Side chains at the interface of an antibody Fv and a DUF1488 protein

The target is a DUF1488 domain-containing protein from Hyphomicrobiales: MSLSFPNRSRSYDASTNRIRFIGHDGMFEVPFLVDADVFPGASTEAAYLAAFDAGRDVIQRAAAKAYGYTRRRLYILTASDFR

The starting antibody Fv, numbered sequentially along each chain, is: VH: EVQLVESGGGLVQPGGSLRLSCAASGFTFSNAVMNWVRQAPGKGLEWVGEIDTKSKDYTTHYAESVKGRFTISRDDSKNSLYLQMNSLKTEDTAVYYCARLRLAISSSSTGSLTFDPWGQGTTVTVSS VL: DIVMTQTPLSLSVTPGQPASISCKSSQSDVGGHLRSNLNWVLQKPGQSPQRLIYEASKRASGVPDRFSGSGSGTDFTLKISRVEAEDVGVYYCMQLASLPTFGQGTKLEIK

All structures and outcomes here are computed predictions, and none has been tested by experiment.

Trial 1 makes heavy S55F and K56H. Heavy Ser55 rests against target Ile76, while heavy Lys56 hydrogen-bonds to that residue's backbone and forms a salt bridge with target Asp81. With these mutations, the Fv is predicted to bind much like the starting design, which remains the current lead. Phe55 reaches target Arg18 and Arg72 as well, and His56 meets Asp81 through a hydrogen bond and packing. The added contacts may offset the lost charge pair.

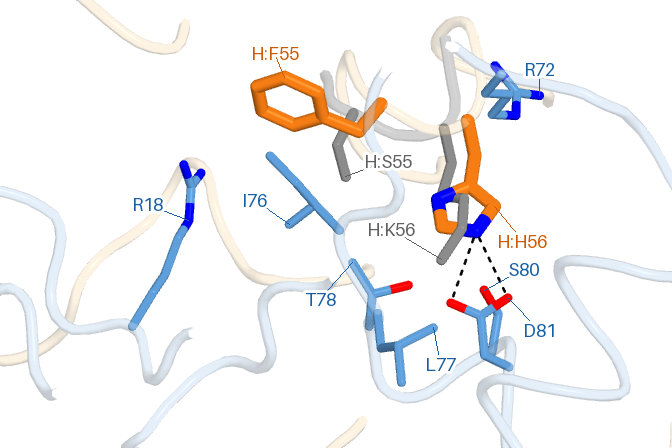
Heavy S55F and K56H near target Arg18, Arg72, Ile76 and Asp81, with old side chains gray, new ones orange and target residues blue. These views use one predicted model apiece and draw its polar contacts as dashes; the discussion ignores those that don't recur across predictions.

Trial 2 makes heavy D57Y and L113Y. Heavy Asp57 grazes target Arg72, and heavy Leu113, in CDR-H3, lies against target Ala79 and Arg83. Applied to the current lead, the pair is predicted to disfavor binding. Tyr57 hydrogen-bonds to Arg72, and Tyr113 to the target backbone at Ala79, Phe82 and Arg83, but heavy Leu101 and light His33 lose their packing. The larger ring at 113 may crowd its neighbors, although neither mutation is tested alone.

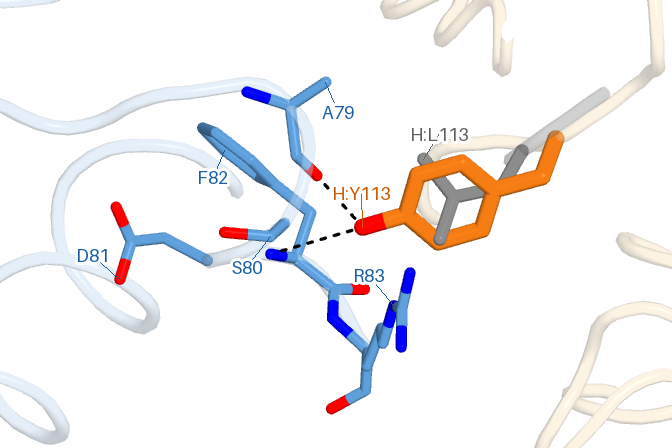
Heavy L113Y beside target Ala79, Phe82 and Arg83.

Trial 3 makes heavy I105W in CDR-H3, where the isoleucine only brushes target Pro40. In effect, the mutation moves predicted binding very little. Trp105 spreads over target Phe39, Pro40, Gly55, Val58 and Ile59. This nonpolar patch should suit an aromatic ring, so the contacts do not explain the lack of gain.

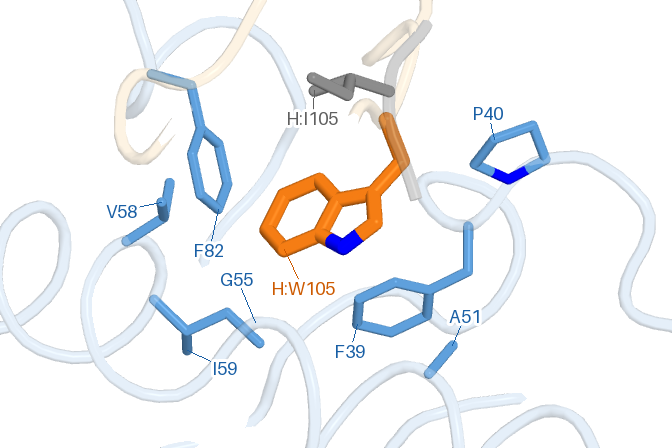
Heavy I105W among target Phe39, Pro40, Val58 and Ile59.

Trial 4 makes heavy S55V and T110H. Heavy Ser55 touches target Ile76, and heavy Thr110 sits at the fringe of target Val58 and Arg61. According to the structural model, the pair leaves binding essentially unaffected. Val55 keeps the Ile76 contact and His110 stays peripheral, so probably neither buries much new surface.

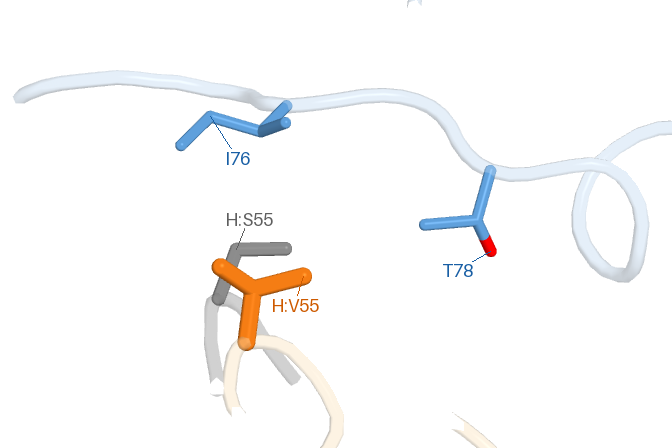
Heavy S55V next to target Ile76 and Thr78.

Trial 5 makes heavy N31E and T59N. Heavy Asn31, in CDR-H1, hydrogen-bonds to target Arg18, Asp35 and the Thr16 backbone, while heavy Thr59 has no lasting contact. The variant outperforms the current lead in predicted binding, and both mutations are carried forward. Glu31 forms a salt bridge with Arg18, though it lies near the like-charged Asp35, and Asn59 just reaches target Tyr69. Elsewhere, heavy Ile105 gains a backbone hydrogen bond with target Val38 and contact with Phe82. The charge pair or the better-seated CDR-H3 could account for the gain.

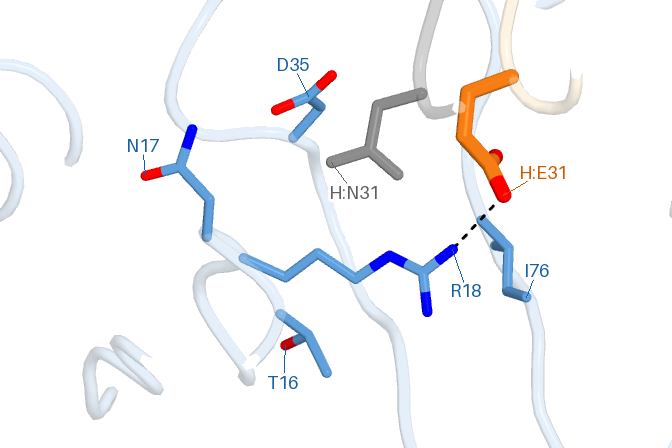
Heavy N31E facing target Thr16, Arg18 and Asp35.

Trial 6 makes heavy G111A in CDR-H3, where the glycine has only marginal contact with target Val58. With this mutation, the Fv is predicted to bind more tightly, and it becomes the current lead. Ala111 rests on target Phe82, while heavy Ser109 gains contact with target Gly55 and heavy Ser55 with target Ile76. The added methyl group likely fills a small nonpolar space, and replacing glycine may also steady the loop.

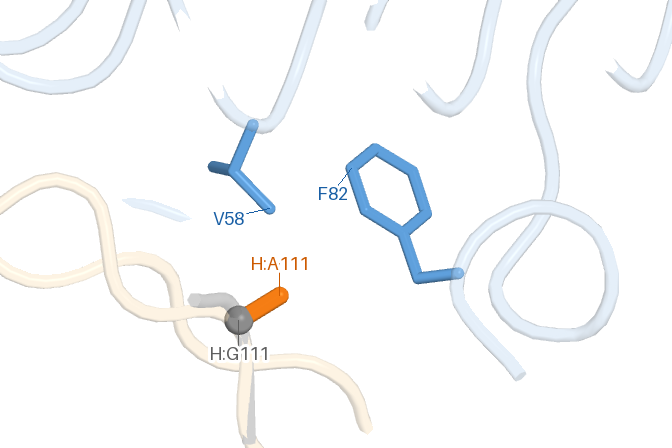
Heavy G111A with target Val58 and Phe82.

Trial 7 makes heavy S55T and S107M. Heavy Ser55 touches target Ile76 and bonds through its backbone to target Arg72, while heavy Ser107 skims target Ala54. Applied to the current lead, the pair is about neutral for modelled binding. Thr55 repeats the serine's contacts, and Met107 lies across target Ala51 and Ala54, a surface perhaps too shallow to repay ordering a flexible side chain.

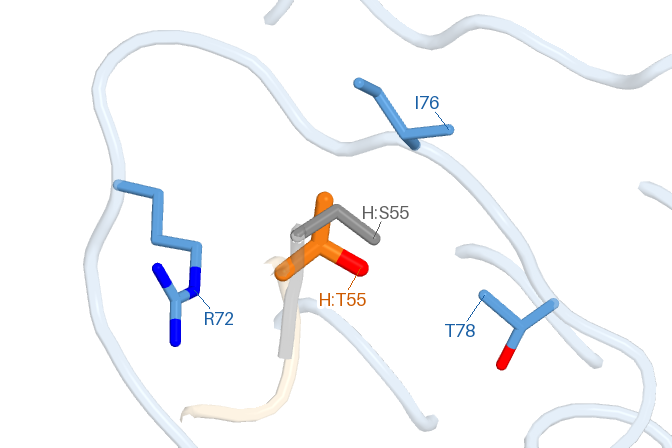
Heavy S55T near target Arg72, Ile76 and Thr78.

Trial 8 makes heavy E31R and S109G. Heavy Glu31 pairs with target Arg18 but sits close to the negative target Asp35, and heavy Ser109 hydrogen-bonds to the target backbone at Gly55 and Val58. Together, the mutations push predicted binding upward, and both join the current lead. Arg31 forms a salt bridge with Asp35, bonds to the backbone of target Thr16 and lies against Arg18 despite their shared charge, as flat guanidinium groups can. Gly109 gives up the serine's bonds. The contacts suggest arginine as the cause, but a contribution from glycine cannot be excluded.

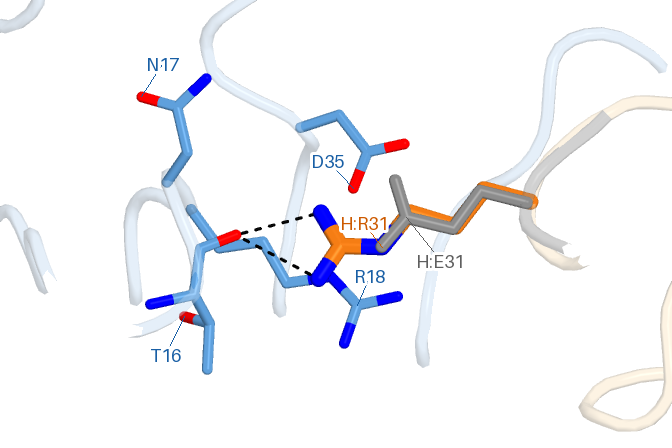
Heavy E31R alongside target Thr16, Arg18 and Asp35.

Trial 9 makes heavy D52Q and A104I. Heavy Asp52 hydrogen-bonds to target Thr78 and Ser80, and heavy Ala104 touches target Pro40. According to the model, binding stays about the same. Gln52 keeps both bonds, suggesting that these hydroxyls need no charged partner, and Ile104 finds nothing beyond Pro40.

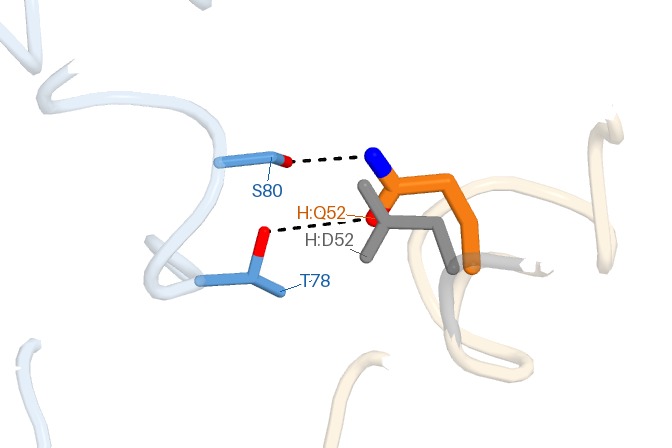
Heavy D52Q with target Thr78 and Ser80.

Trial 10 makes heavy S107M and light H33E. Heavy Ser107 is at the edge of target Ala54, and light His33 leans on target Arg83. In the prediction, the variant performs like the current lead. Met107 again covers target Ala51 and Ala54. Glu33 could in principle pair with Arg83 but makes no stable contact, a reminder that nearby opposite charges need not form a salt bridge.

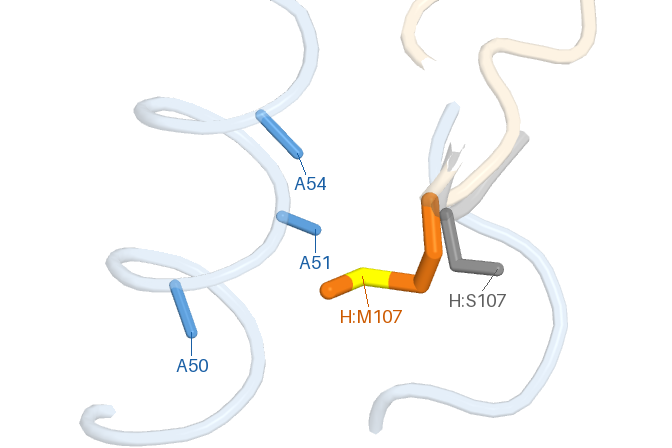
Heavy S107M beside target Ala50, Ala51 and Ala54.

Trial 11 makes heavy R31N and I105L. Heavy Arg31 engages target Thr16, Arg18 and Asp35, and heavy Ile105 now nestles among target Val38, Phe39, Val58, Ile59 and Phe82. With these mutations, the Fv is predicted to bind far more loosely. Asn31 hydrogen-bonds to Arg18 and Asp35 but lacks the salt bridge and the Thr16 bond. Leu105 keeps most of its partners, yet both it and heavy Ala111 lose Val58. Weaker polar pairing, a poorer nonpolar fit or both may be responsible.

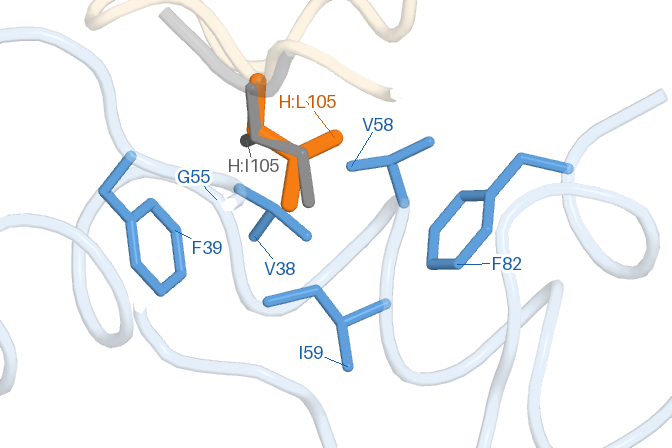
Heavy I105L among target Val38, Phe39, Val58, Ile59 and Phe82.

Trial 12 makes heavy R31H alone, replacing the arginine that bridges to target Asp35 and contacts target Thr16 and Arg18. Applied to the current lead, the mutation is predicted to be roughly neutral for binding. His31 hydrogen-bonds to and presses against both Arg18 and Asp35. The salt bridge thus seems dispensable when a flat, polar side chain engages both residues.

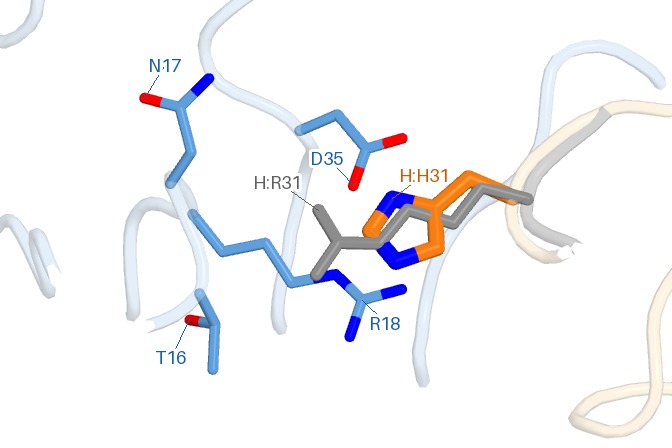
Heavy R31H near target Thr16, Arg18 and Asp35.

Trial 13 makes heavy A104S and I105F. Heavy Ala104 sits on target Pro40, and heavy Ile105 occupies the nonpolar patch around target Val38 and Val58. Overall, the pair pushes computed binding in neither direction. Ser104 still touches Pro40, and Phe105 keeps all of isoleucine's partners and adds target Gly55, though heavy Ala111 loses Val58. The patch appears to accept a ring without rewarding it.

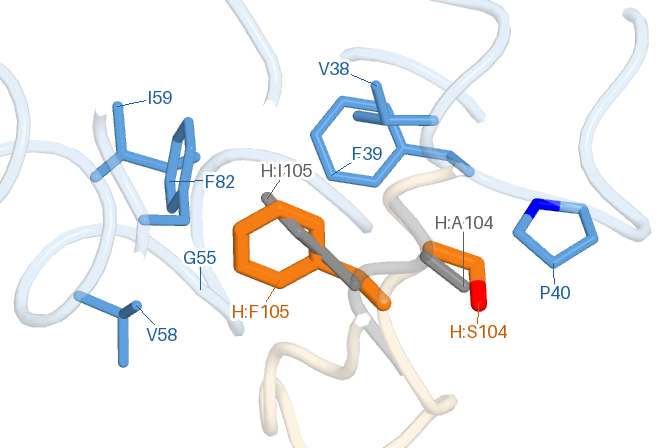
Heavy A104S and I105F with target Val38, Pro40, Val58 and Phe82.

Trial 14 makes light P100L in CDR-L3, where the proline scarcely reaches target Arg83. According to the structural model, the mutation leaves binding about where it was. Leu100 has no persistent target contact, so this position probably lies outside the working interface.

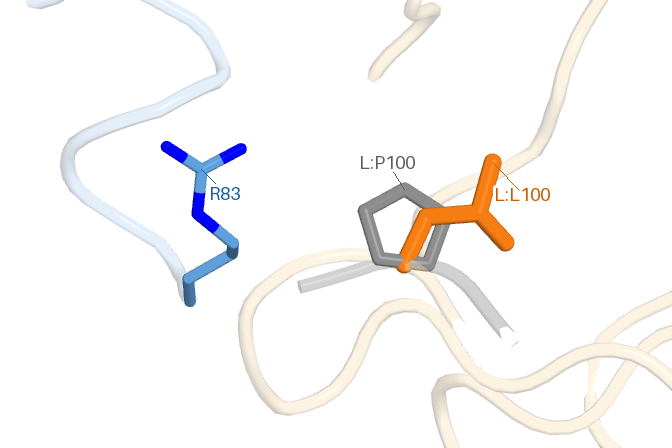
Light P100L and target Arg83.

Trial 15 makes heavy S107F and F115L. Heavy Ser107 grazes target Ala54, and heavy Phe115 has no stable target contact. The variant roughly matches the current lead in predicted binding. Phe107 settles on target Ala51, while Leu115 remains out of contact. As with methionine, extra bulk at 107 seems to add little.

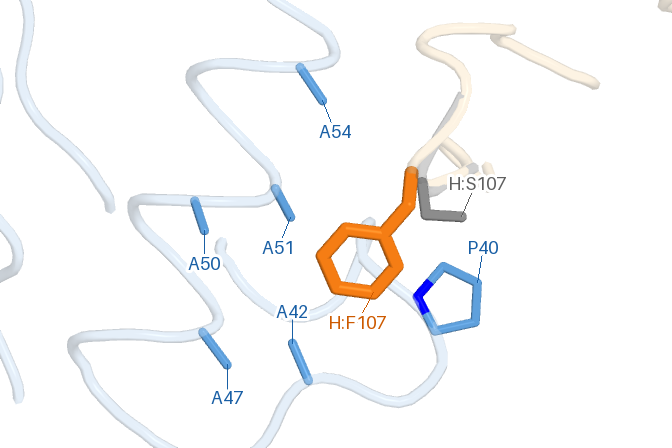
Heavy S107F near target Ala50, Ala51 and Ala54.

Trial 16 makes heavy A104V and light P100I. Heavy Ala104 contacts target Pro40, and light Pro100 brushes target Arg83. With these mutations, the Fv is expected to bind much like the current lead. Val104 and Ile100 reproduce the old contacts, so their added carbons presumably bury little more of the target.

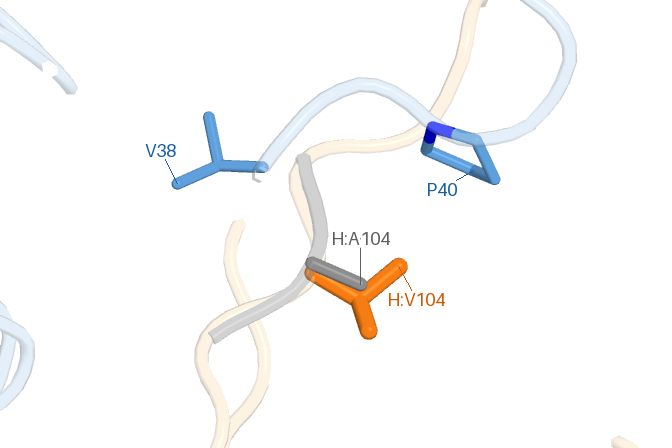
Heavy A104V next to target Val38 and Pro40.

Trial 17 makes heavy L113W, replacing the leucine that lies against target Ala79 and Arg83. Applied to the current lead, the mutation strongly disfavors predicted binding. Trp113 adds contact with target Phe82, but in CDR-H2, heavy Asp52 and Thr53 lose target Thr78, and heavy Ser55 loses its bond to target Arg72. As the tyrosine variant also suggests, a large ring here may gain local contact by unseating other parts of the binder.

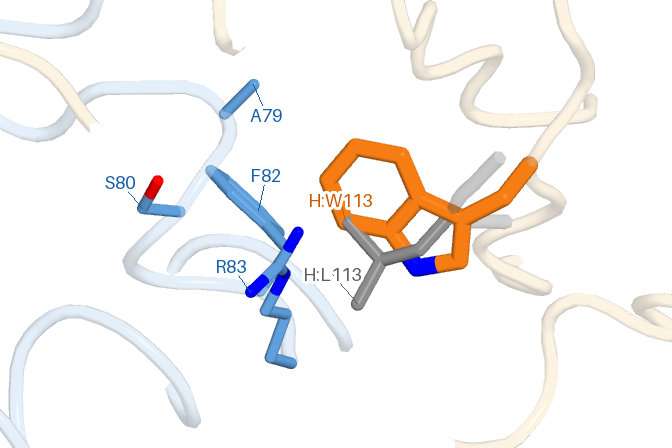
Heavy L113W beside target Ala79, Phe82 and Arg83.

The best design overall comes from trial 8. It differs from the start by heavy N31R, T59N, S109G and G111A, and it is predicted to bind far better, with a confidently modelled interface.

Its sequence is: VH: EVQLVESGGGLVQPGGSLRLSCAASGFTFSRAVMNWVRQAPGKGLEWVGEIDTKSKDYNTHYAESVKGRFTISRDDSKNSLYLQMNSLKTEDTAVYYCARLRLAISSSGTASLTFDPWGQGTTVTVSS VL: DIVMTQTPLSLSVTPGQPASISCKSSQSDVGGHLRSNLNWVLQKPGQSPQRLIYEASKRASGVPDRFSGSGSGTDFTLKISRVEAEDVGVYYCMQLASLPTFGQGTKLEIK

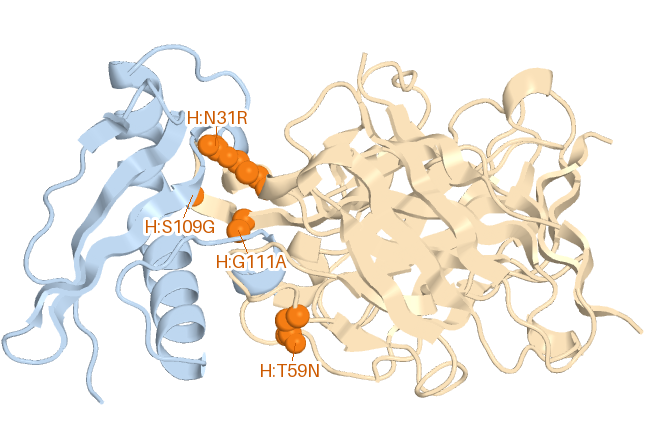
The whole final complex, with the target pale blue, the binder pale orange and the side chains that differ from the start as orange spheres.

Against this target, the predictions favor an interface carried by the heavy chain. Its nonpolar center is CDR-H3, where Leu101, Leu103, Ile105, Ala111 and Leu113 together cover target Val38, Phe39, Val58, Ile59, Ala79 and Phe82. Alanine is preferred to glycine at heavy 111, the only gain traced to a single mutation. Heavy 105 suits a hydrophobic side chain that reaches target Val58, such as isoleucine or phenylalanine, and heavy 113 does best with leucine among the residues tried.

Around that center, the predictions favor matched polar groups. Arginine or histidine at heavy 31 engages both target Arg18 and Asp35, and heavy 52 supplies hydrogen bonds to target Thr78 and Ser80. Heavy Glu50, Lys56 and Asp57 pair with target Arg83, Asp81 and Arg72, respectively, though no trial isolates their worth. Larger side chains at heavy 55, 104 and 107 or light 100 bring no evident benefit. The changes to avoid, as modelled, are large aromatic rings at heavy 113 and the combination of asparagine at heavy 31 with leucine at heavy 105.